# Mutating a minibinder against S-adenosylmethionine decarboxylase proenzyme

The target was S-adenosylmethionine decarboxylase proenzyme from Alphaproteobacteria.

Target sequence: MDLDSKYSKNKYTSLDHFVEENGKIYAGHHYLIDMWNCLYLEDEIKIKDLLMRAAKSAGASVLQVKTHHFGEGQGVSGVAILAESHISIHTWPERSFAAFDIFMCGNTNPELSLDFLTKTFKPKKVDIKKLKRGIIS

Starting binder: GLSEAEIEEYRQDYLTMRRLARRMAEENGGDEDDEVVVTLNAYVDDDGEVEYFEADFILEDDDDDDDRVVVRMTFPEEFQDYLNQ

A model of the two together, with the target as the first chain:
Amino acid sequence: MDLDSKYSKNKYTSLDHFVEENGKIYAGHHYLIDMWNCLYLEDEIKIKDLLMRAAKSAGASVLQVKTHHFGEGQGVSGVAILAESHISIHTWPERSFAAFDIFMCGNTNPELSLDFLTKTFKPKKVDIKKLKRGIIS
Amino acid sequence: GLSEAEIEEYRQDYLTMRRLARRMAEENGGDEDDEVVVTLNAYVDDDGEVEYFEADFILEDDDDDDDRVVVRMTFPEEFQDYLNQ
Repeated sequence: MDLDSKYSKNKYTSLDHFVEENGKIYAGHHYLIDMWNCLYLEDEIKIKDLLMRAAKSAGASVLQVKTHHFGEGQGVSGVAILAESHISIHTWPERSFAAFDIFMCGNTNPELSLDFLTKTFKPKKVDIKKLKRGIIS
Repeated sequence: GLSEAEIEEYRQDYLTMRRLARRMAEENGGDEDDEVVVTLNAYVDDDGEVEYFEADFILEDDDDDDDRVVVRMTFPEEFQDYLNQ
């Protein structure tokens, strides 16, 4: 007997943090963000702080933030591990470029992380792809 | 085809990116009277089928050589028909 069938008639599938929206059920939104000519490309400490704050601005719960600076003149790689998935960054100071990805499920608003990151990193150009992940038809 | 709710979701994404482009231009010394120009670039696979398009939000400025803040967002091919509605 499927006890969960009663709970799905007009609501989200709540136990695994999947979202039901517009007749679709999916895990969450995934933003792929390319930022050009932005700040902080070698600043490991600032990047760590900003990833944490970006996640919090979206309503996510930060579990751990790990960063690595590859040396003077080199980039930084970092990830904020969230209860709701992650935000990651990798920078190329030599190209004035930072690649981010924001993957968030549950009751979060990842658009707020995008807004926060563009305000703080101050890119001159940003390329964005937004995907739904884990779609169940 | 896209449902009405899906069209509205993509429309809101489009409007959000336009607002973002204007804000970024203002932060980089742009004029509030500058217009945001949108260009659409279709991308096709190896079989010539359109997979997606990019919307480029470009801020035109009277000054030559200014780096204009550009927001670019990728949308599914199906949304293209609804951009003018």

All structures and binding effects described here were predicted by computation, not measured in a laboratory.

## Step 1: E9→K and R72→P

The binder mutations E9→K, in helix 1, and R72→P, in strand 3, made predicted binding far weaker than in the starting design. E9 had formed a salt bridge with target K132, while the backbone of R72 had hydrogen-bonded to target V126 and I128. The variant could not be placed reliably. Lysine reversed a complementary charge and proline lacks the amide hydrogen used in strand pairing, so either could have been responsible. The starting design remained the parent.

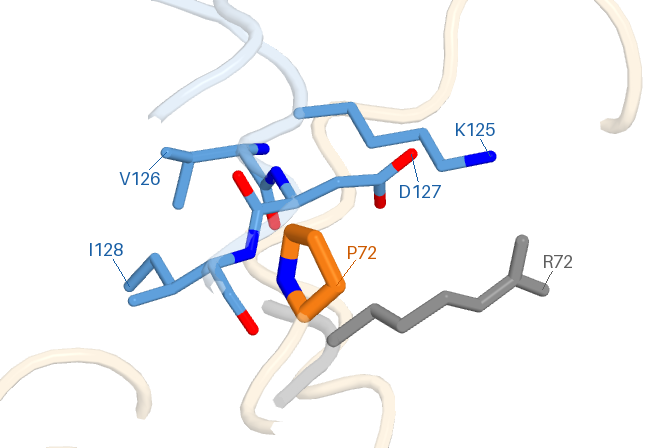
R72→P is overlaid on the parent's pose beside target K125, V126, D127 and I128, with the old side chain gray, the new one orange and target residues blue. Here and below, any dashes link polar atoms that lie close in one sampled model; the text counts only contacts that most of the models share.

## Step 2: D13→E and E27→V

The predicted effect of D13→E with E27→V, both in helix 1, was strongly negative. D13 had formed a salt bridge with target K130, whereas E27 had only grazed target K119 and K122. No dependable binding arrangement emerged. Glutamate kept the charge at position 13, but its extra length may have fitted poorly, and valine is a poor helix former. Both mutations were dropped.

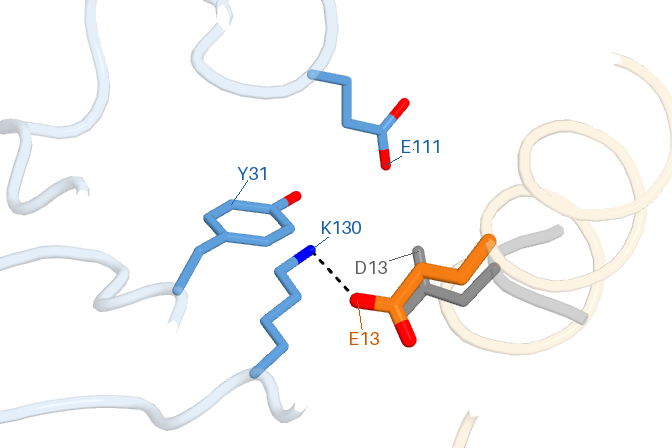
D13→E is shown with target Y31, E111 and K130.

## Step 3: V37→T and V44→E

With V37→T and V44→E in strand 1, predicted binding was improved. Neither position touched the target consistently before or after, so contacts did not explain the gain. More polar side chains may have suited the binder's own fold. This variant became the parent.

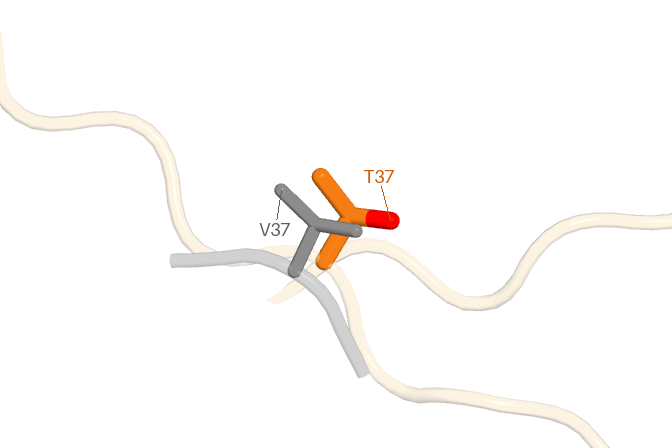
V37→T is shown, with no target residue near enough to draw.

## Step 4: D13→E and M24→W

Combining D13→E and M24→W in helix 1 gave a much poorer predicted binder. D13 had paired with target K130, and the flexible M24 had rested against target P123 and V126. The variant's position on the target was uncertain. A rigid indole may have been too bulky, but D13→E, shared with step 2, was also a suspect. The parent was kept.

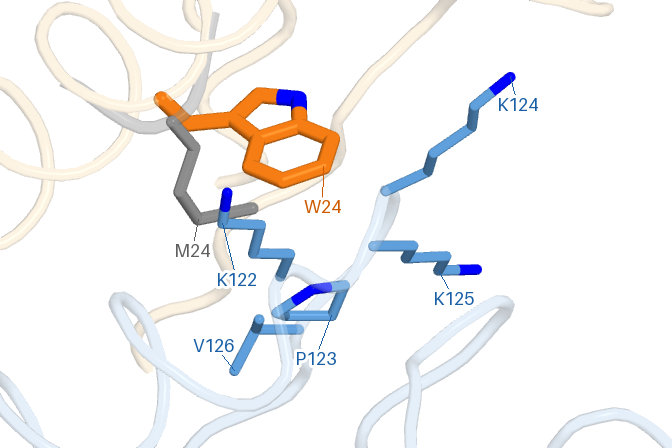
M24→W is superimposed on the parent's pose near target K122, P123, K124 and V126.

## Step 5: D13→W and V71→L

Predicted binding was far weaker after D13→W in helix 1 and V71→L in strand 3. W13 spread across target Y31, E111, L114, I128 and K130, but gave up the salt bridge to K130. L71 leaned on target V126 and I128, which valine had only brushed. Meanwhile, binder M73 and T74 lost their hold on target I128. The added bulk may have disturbed the neighboring strand, and neither mutation was retained.

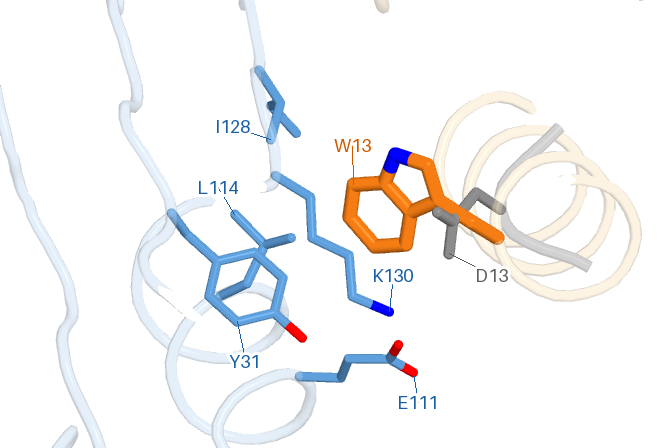
D13→W is shown among target Y31, E111, L114, I128 and K130.

## Step 6: R23→Q and E27→A

The helix 1 mutations R23→Q and E27→A had a positive predicted effect. R23 had formed a salt bridge with target D115 and a hydrogen bond with T118, but lay against the like-charged K119. Q23 only skimmed target D115, and position 27 stayed peripheral.

Nearby, binder R19 gained a salt bridge to target D115, T16 a hydrogen bond to target E111, and L20 a contact with target L114, although binder T74 lost its backbone bond to target I128. Smaller, neutral side chains may have relieved repulsion and let the helix settle. Both were carried forward.

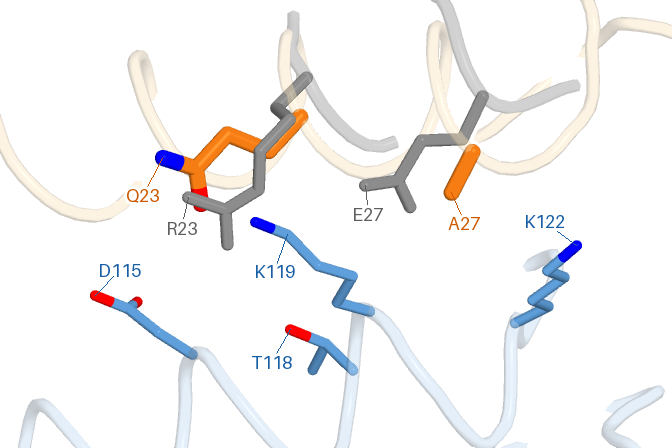
R23→Q and E27→A are shown with target D115, T118, K119 and K122.

## Step 7: A25→Y, A42→P, Y52→S and R72→Q

A better predicted binder came from A25→Y in helix 1, A42→P in strand 1, Y52→S in strand 2 and R72→Q in strand 3. Only position 72 contacted the target consistently. Glutamine preserved the backbone bonds to target V126 and I128 and the packing on D127, while removing a positive charge beside target K125. That relief plausibly helped, but its share could not be separated from the others. All four mutations entered the new parent.

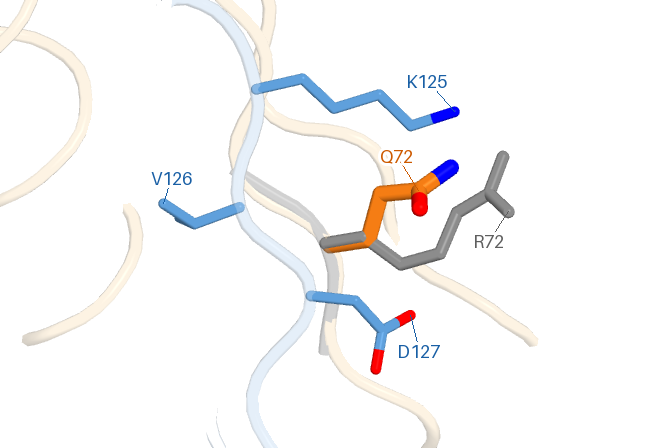
R72→Q is shown beside target K125, V126 and D127.

## Step 8: Q23→E and R68→A

Predicted binding was essentially unchanged by Q23→E in helix 1 and R68→A in the loop before strand 3. E23 brought a negative charge near target D115, and position 68 remained at the fringe of target K124. Binder T16 lost its hydrogen bond to target E111, and binder V71 its packing on target V126, suggesting that these contacts were dispensable here. The parent stayed in place.

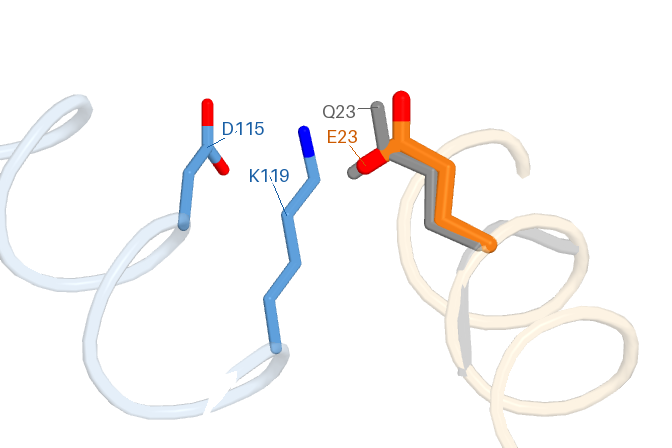
Q23→E is shown with target D115 and K119.

## Step 9: R19→A, L20→F, A27→R and D67→E

Together, R19→A, L20→F and A27→R in helix 1 and D67→E in the loop sharply reduced predicted binding. Alanine erased the salt bridges from R19 to target E111 and D115. L20 had packed against target L114 and T118, whereas F20 met L114, D115 and I128. R27 reached target D115, T118 and K119, much as R23 once had, and position 67 remained marginal.

Binder T16 also lost contact with target E111, and binder N28 its hydrogen bond to the backbone of target P123. The new contacts apparently could not compensate, and the variant was discarded.

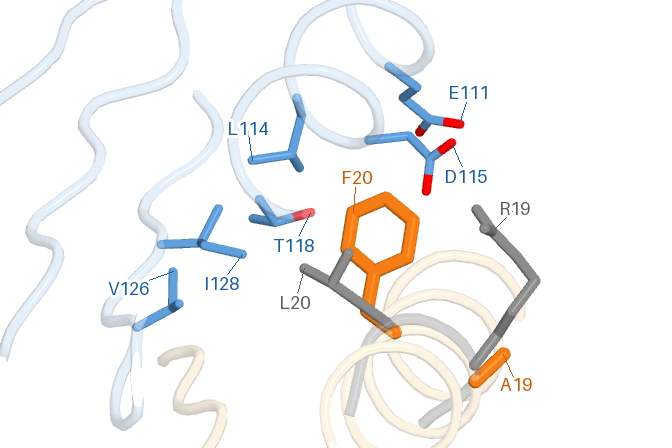
L20→F and R19→A are shown with target E111, L114, D115, T118 and I128.

## Step 10: D66→M and V69→E

The variant with D66→M in the loop and V69→E in strand 3 was a far poorer predicted binder. E69 added a salt bridge to valine's packing against target K124, but M66 lost the backbone hydrogen bond that D66 had made to that lysine. The bond from binder N28 to target P123 also disappeared. Aspartate may have shaped the loop, and valine suits a strand better than glutamate does. Neither mutation was kept.

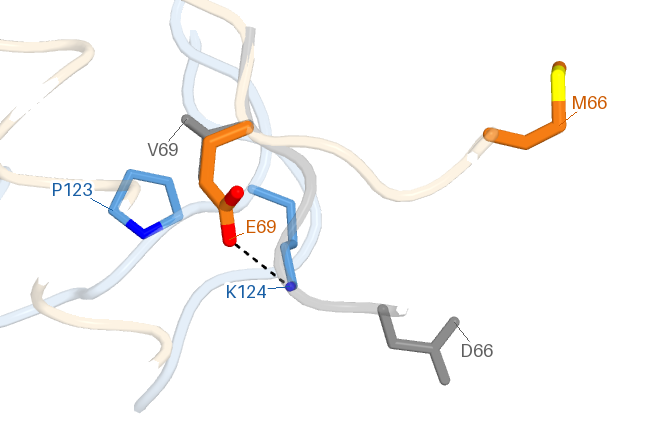
V69→E and D66→M are shown near target P123 and K124.

## Step 11: E9→Q and R19→M

Predicted binding was weaker with E9→Q and R19→M, which each removed a charge from helix 1. Q9 avoided the like charge of target E21 but lost the salt bridge to K132. M19 gave up the bridges to target E111 and D115. As in step 9, binder T16 and N28 lost contacts too, suggesting that charge pairs helped position the helix. The parent was retained.

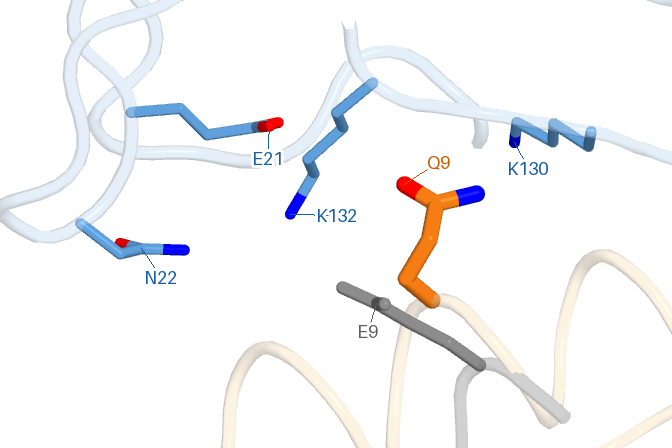
E9→Q is shown with target E21, N22, K130 and K132.

## Step 12: D13→K and L20→E

For D13→K with L20→E, both in helix 1, the predicted effect was severely negative. D13 had paired with target K130, and L20 had covered target L114 and T118. No convincing placement was found for the variant. Lysine would probably have faced a like charge, and glutamate a largely nonpolar patch. Both were set aside.

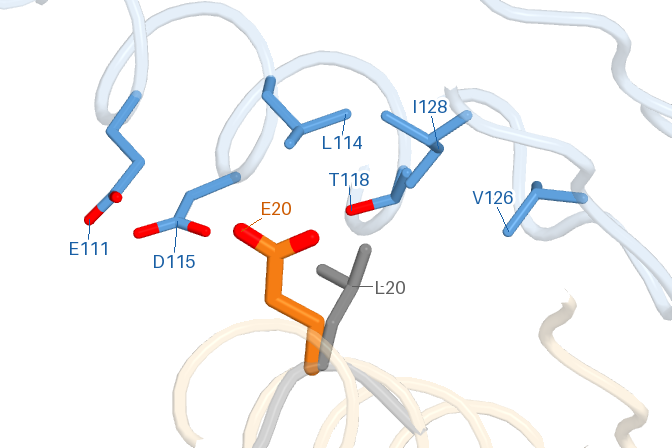
L20→E is overlaid on the parent's pose among target L114, D115, T118, V126 and I128.

## Step 13: Q72→E and E77→D

Q72→E in strand 3 and E77→D in helix 2 left predicted binding about the same. E72 kept the backbone bonds and gained a salt bridge to target K125, but also sat beside the negative target D127. Attraction and repulsion may have canceled. Position 77 had no lasting target contact in either form, and the parent was not replaced.

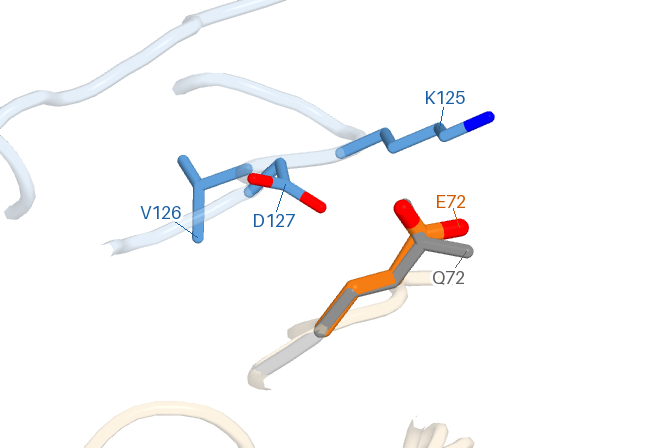
Q72→E is shown with target K125, V126 and D127.

## Step 14: E9→R and A27→L

Predicted binding was greatly reduced by E9→R and A27→L in helix 1. R9 lost the salt bridge to target K132 and only grazed K130. L27 packed against target K119, which alanine had not reached, while binder N28 lost its bond to target P123. Charge reversal, crowding or both may have shifted the helix. The mutations were dropped.

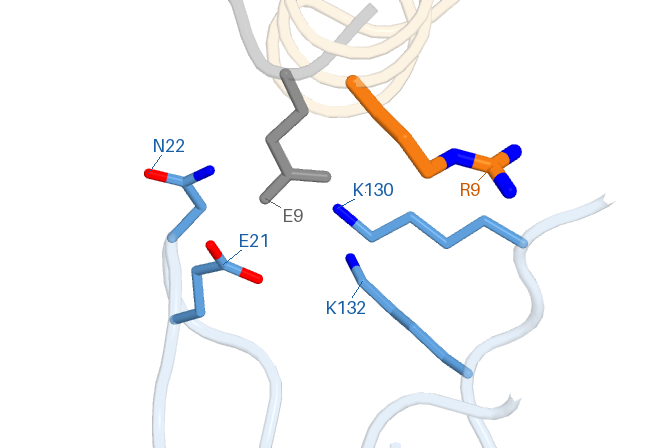
E9→R is shown near target E21, N22, K130 and K132.

## Step 15: D66→S and Q72→Y

Introducing D66→S in the loop and Q72→Y in strand 3 had a negative predicted effect. S66 preserved the backbone bond to target K124. Y72 maintained strand pairing and extended its packing from target D127 to K125. The contacts offered no clear explanation, although removing a negative charge near a target lysine may have mattered. The parent was kept.

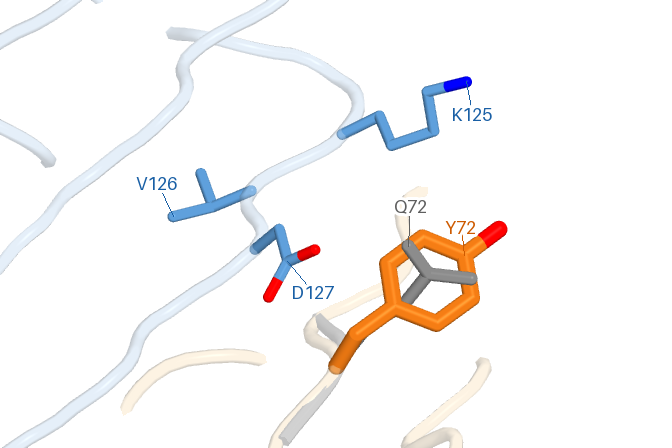
Q72→Y is shown against target K125, V126 and D127.

## Step 16: M17→F and Q72→E

The pairing of M17→F in helix 1 with Q72→E in strand 3 was a poorer predicted binder. E72 met target K125 and D127 as in step 13, where it had seemed tolerated, so suspicion fell on F17. The ring added target L114 to methionine's contact with I128, but binder M73 lost its packing on that isoleucine, perhaps through crowding. Neither mutation was adopted.

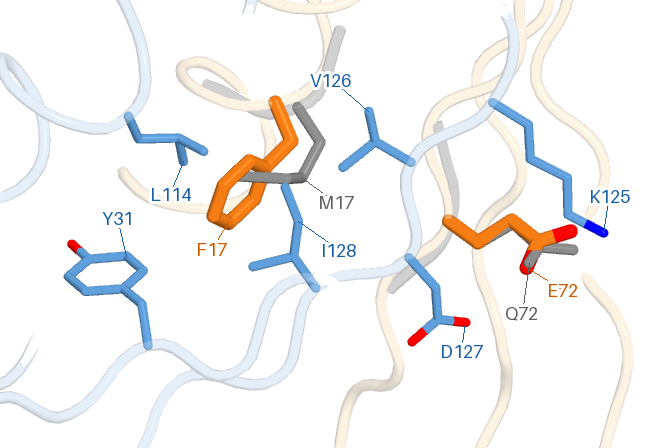
Q72→E and M17→F are shown with target L114, K125, V126, D127 and I128.

## The final design

The best design came from step 7 and was a far better predicted binder than the start, with a confidently modeled interface. It carried R23→Q, A25→Y, E27→A, V37→T, A42→P, V44→E, Y52→S and R72→Q.

Final binder: GLSEAEIEEYRQDYLTMRRLARQMYEANGGDEDDEVTVTLNPYEDDDGEVESFEADFILEDDDDDDDRVVVQMTFPEEFQDYLNQ

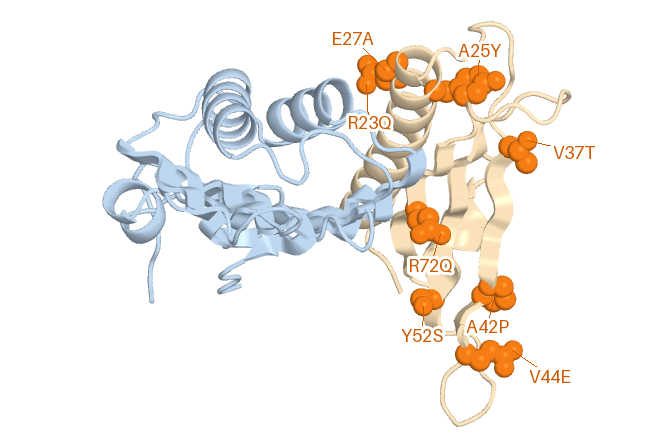
The final complex is shown with the target pale blue, the binder pale orange and side chains that differ from the start as orange spheres.

## What this target wants from a binder

The predictions favored a strand paired with the target's edge strand, through backbone bonds from binder V70 and Q72 to target K124, V126 and I128. Beside it, aliphatic or flexible nonpolar side chains at binder M17, L20, M24, V71 and M73 covered target L114, T118, P123, V126 and I128.

Complementary charges surrounded this patch: binder E6 with target K24, E9 with K132, D13 with K130, and R19 with E111 and D115. Binder N28, D66 and V69 held the region around target P123 and K124. The favored design had glutamine at binder positions 23 and 72, where glutamate also seemed tolerated, and a small alanine at 27.

Because mutations were always combined, individual preferences remained inferences. The predictions argued against replacing binder E9, D13 or R19, placing proline in the pairing strand, introducing charge at position 20, or crowding the nonpolar patch with aromatic rings. Extra contacts often accompanied weaker predicted binding when existing ones were lost.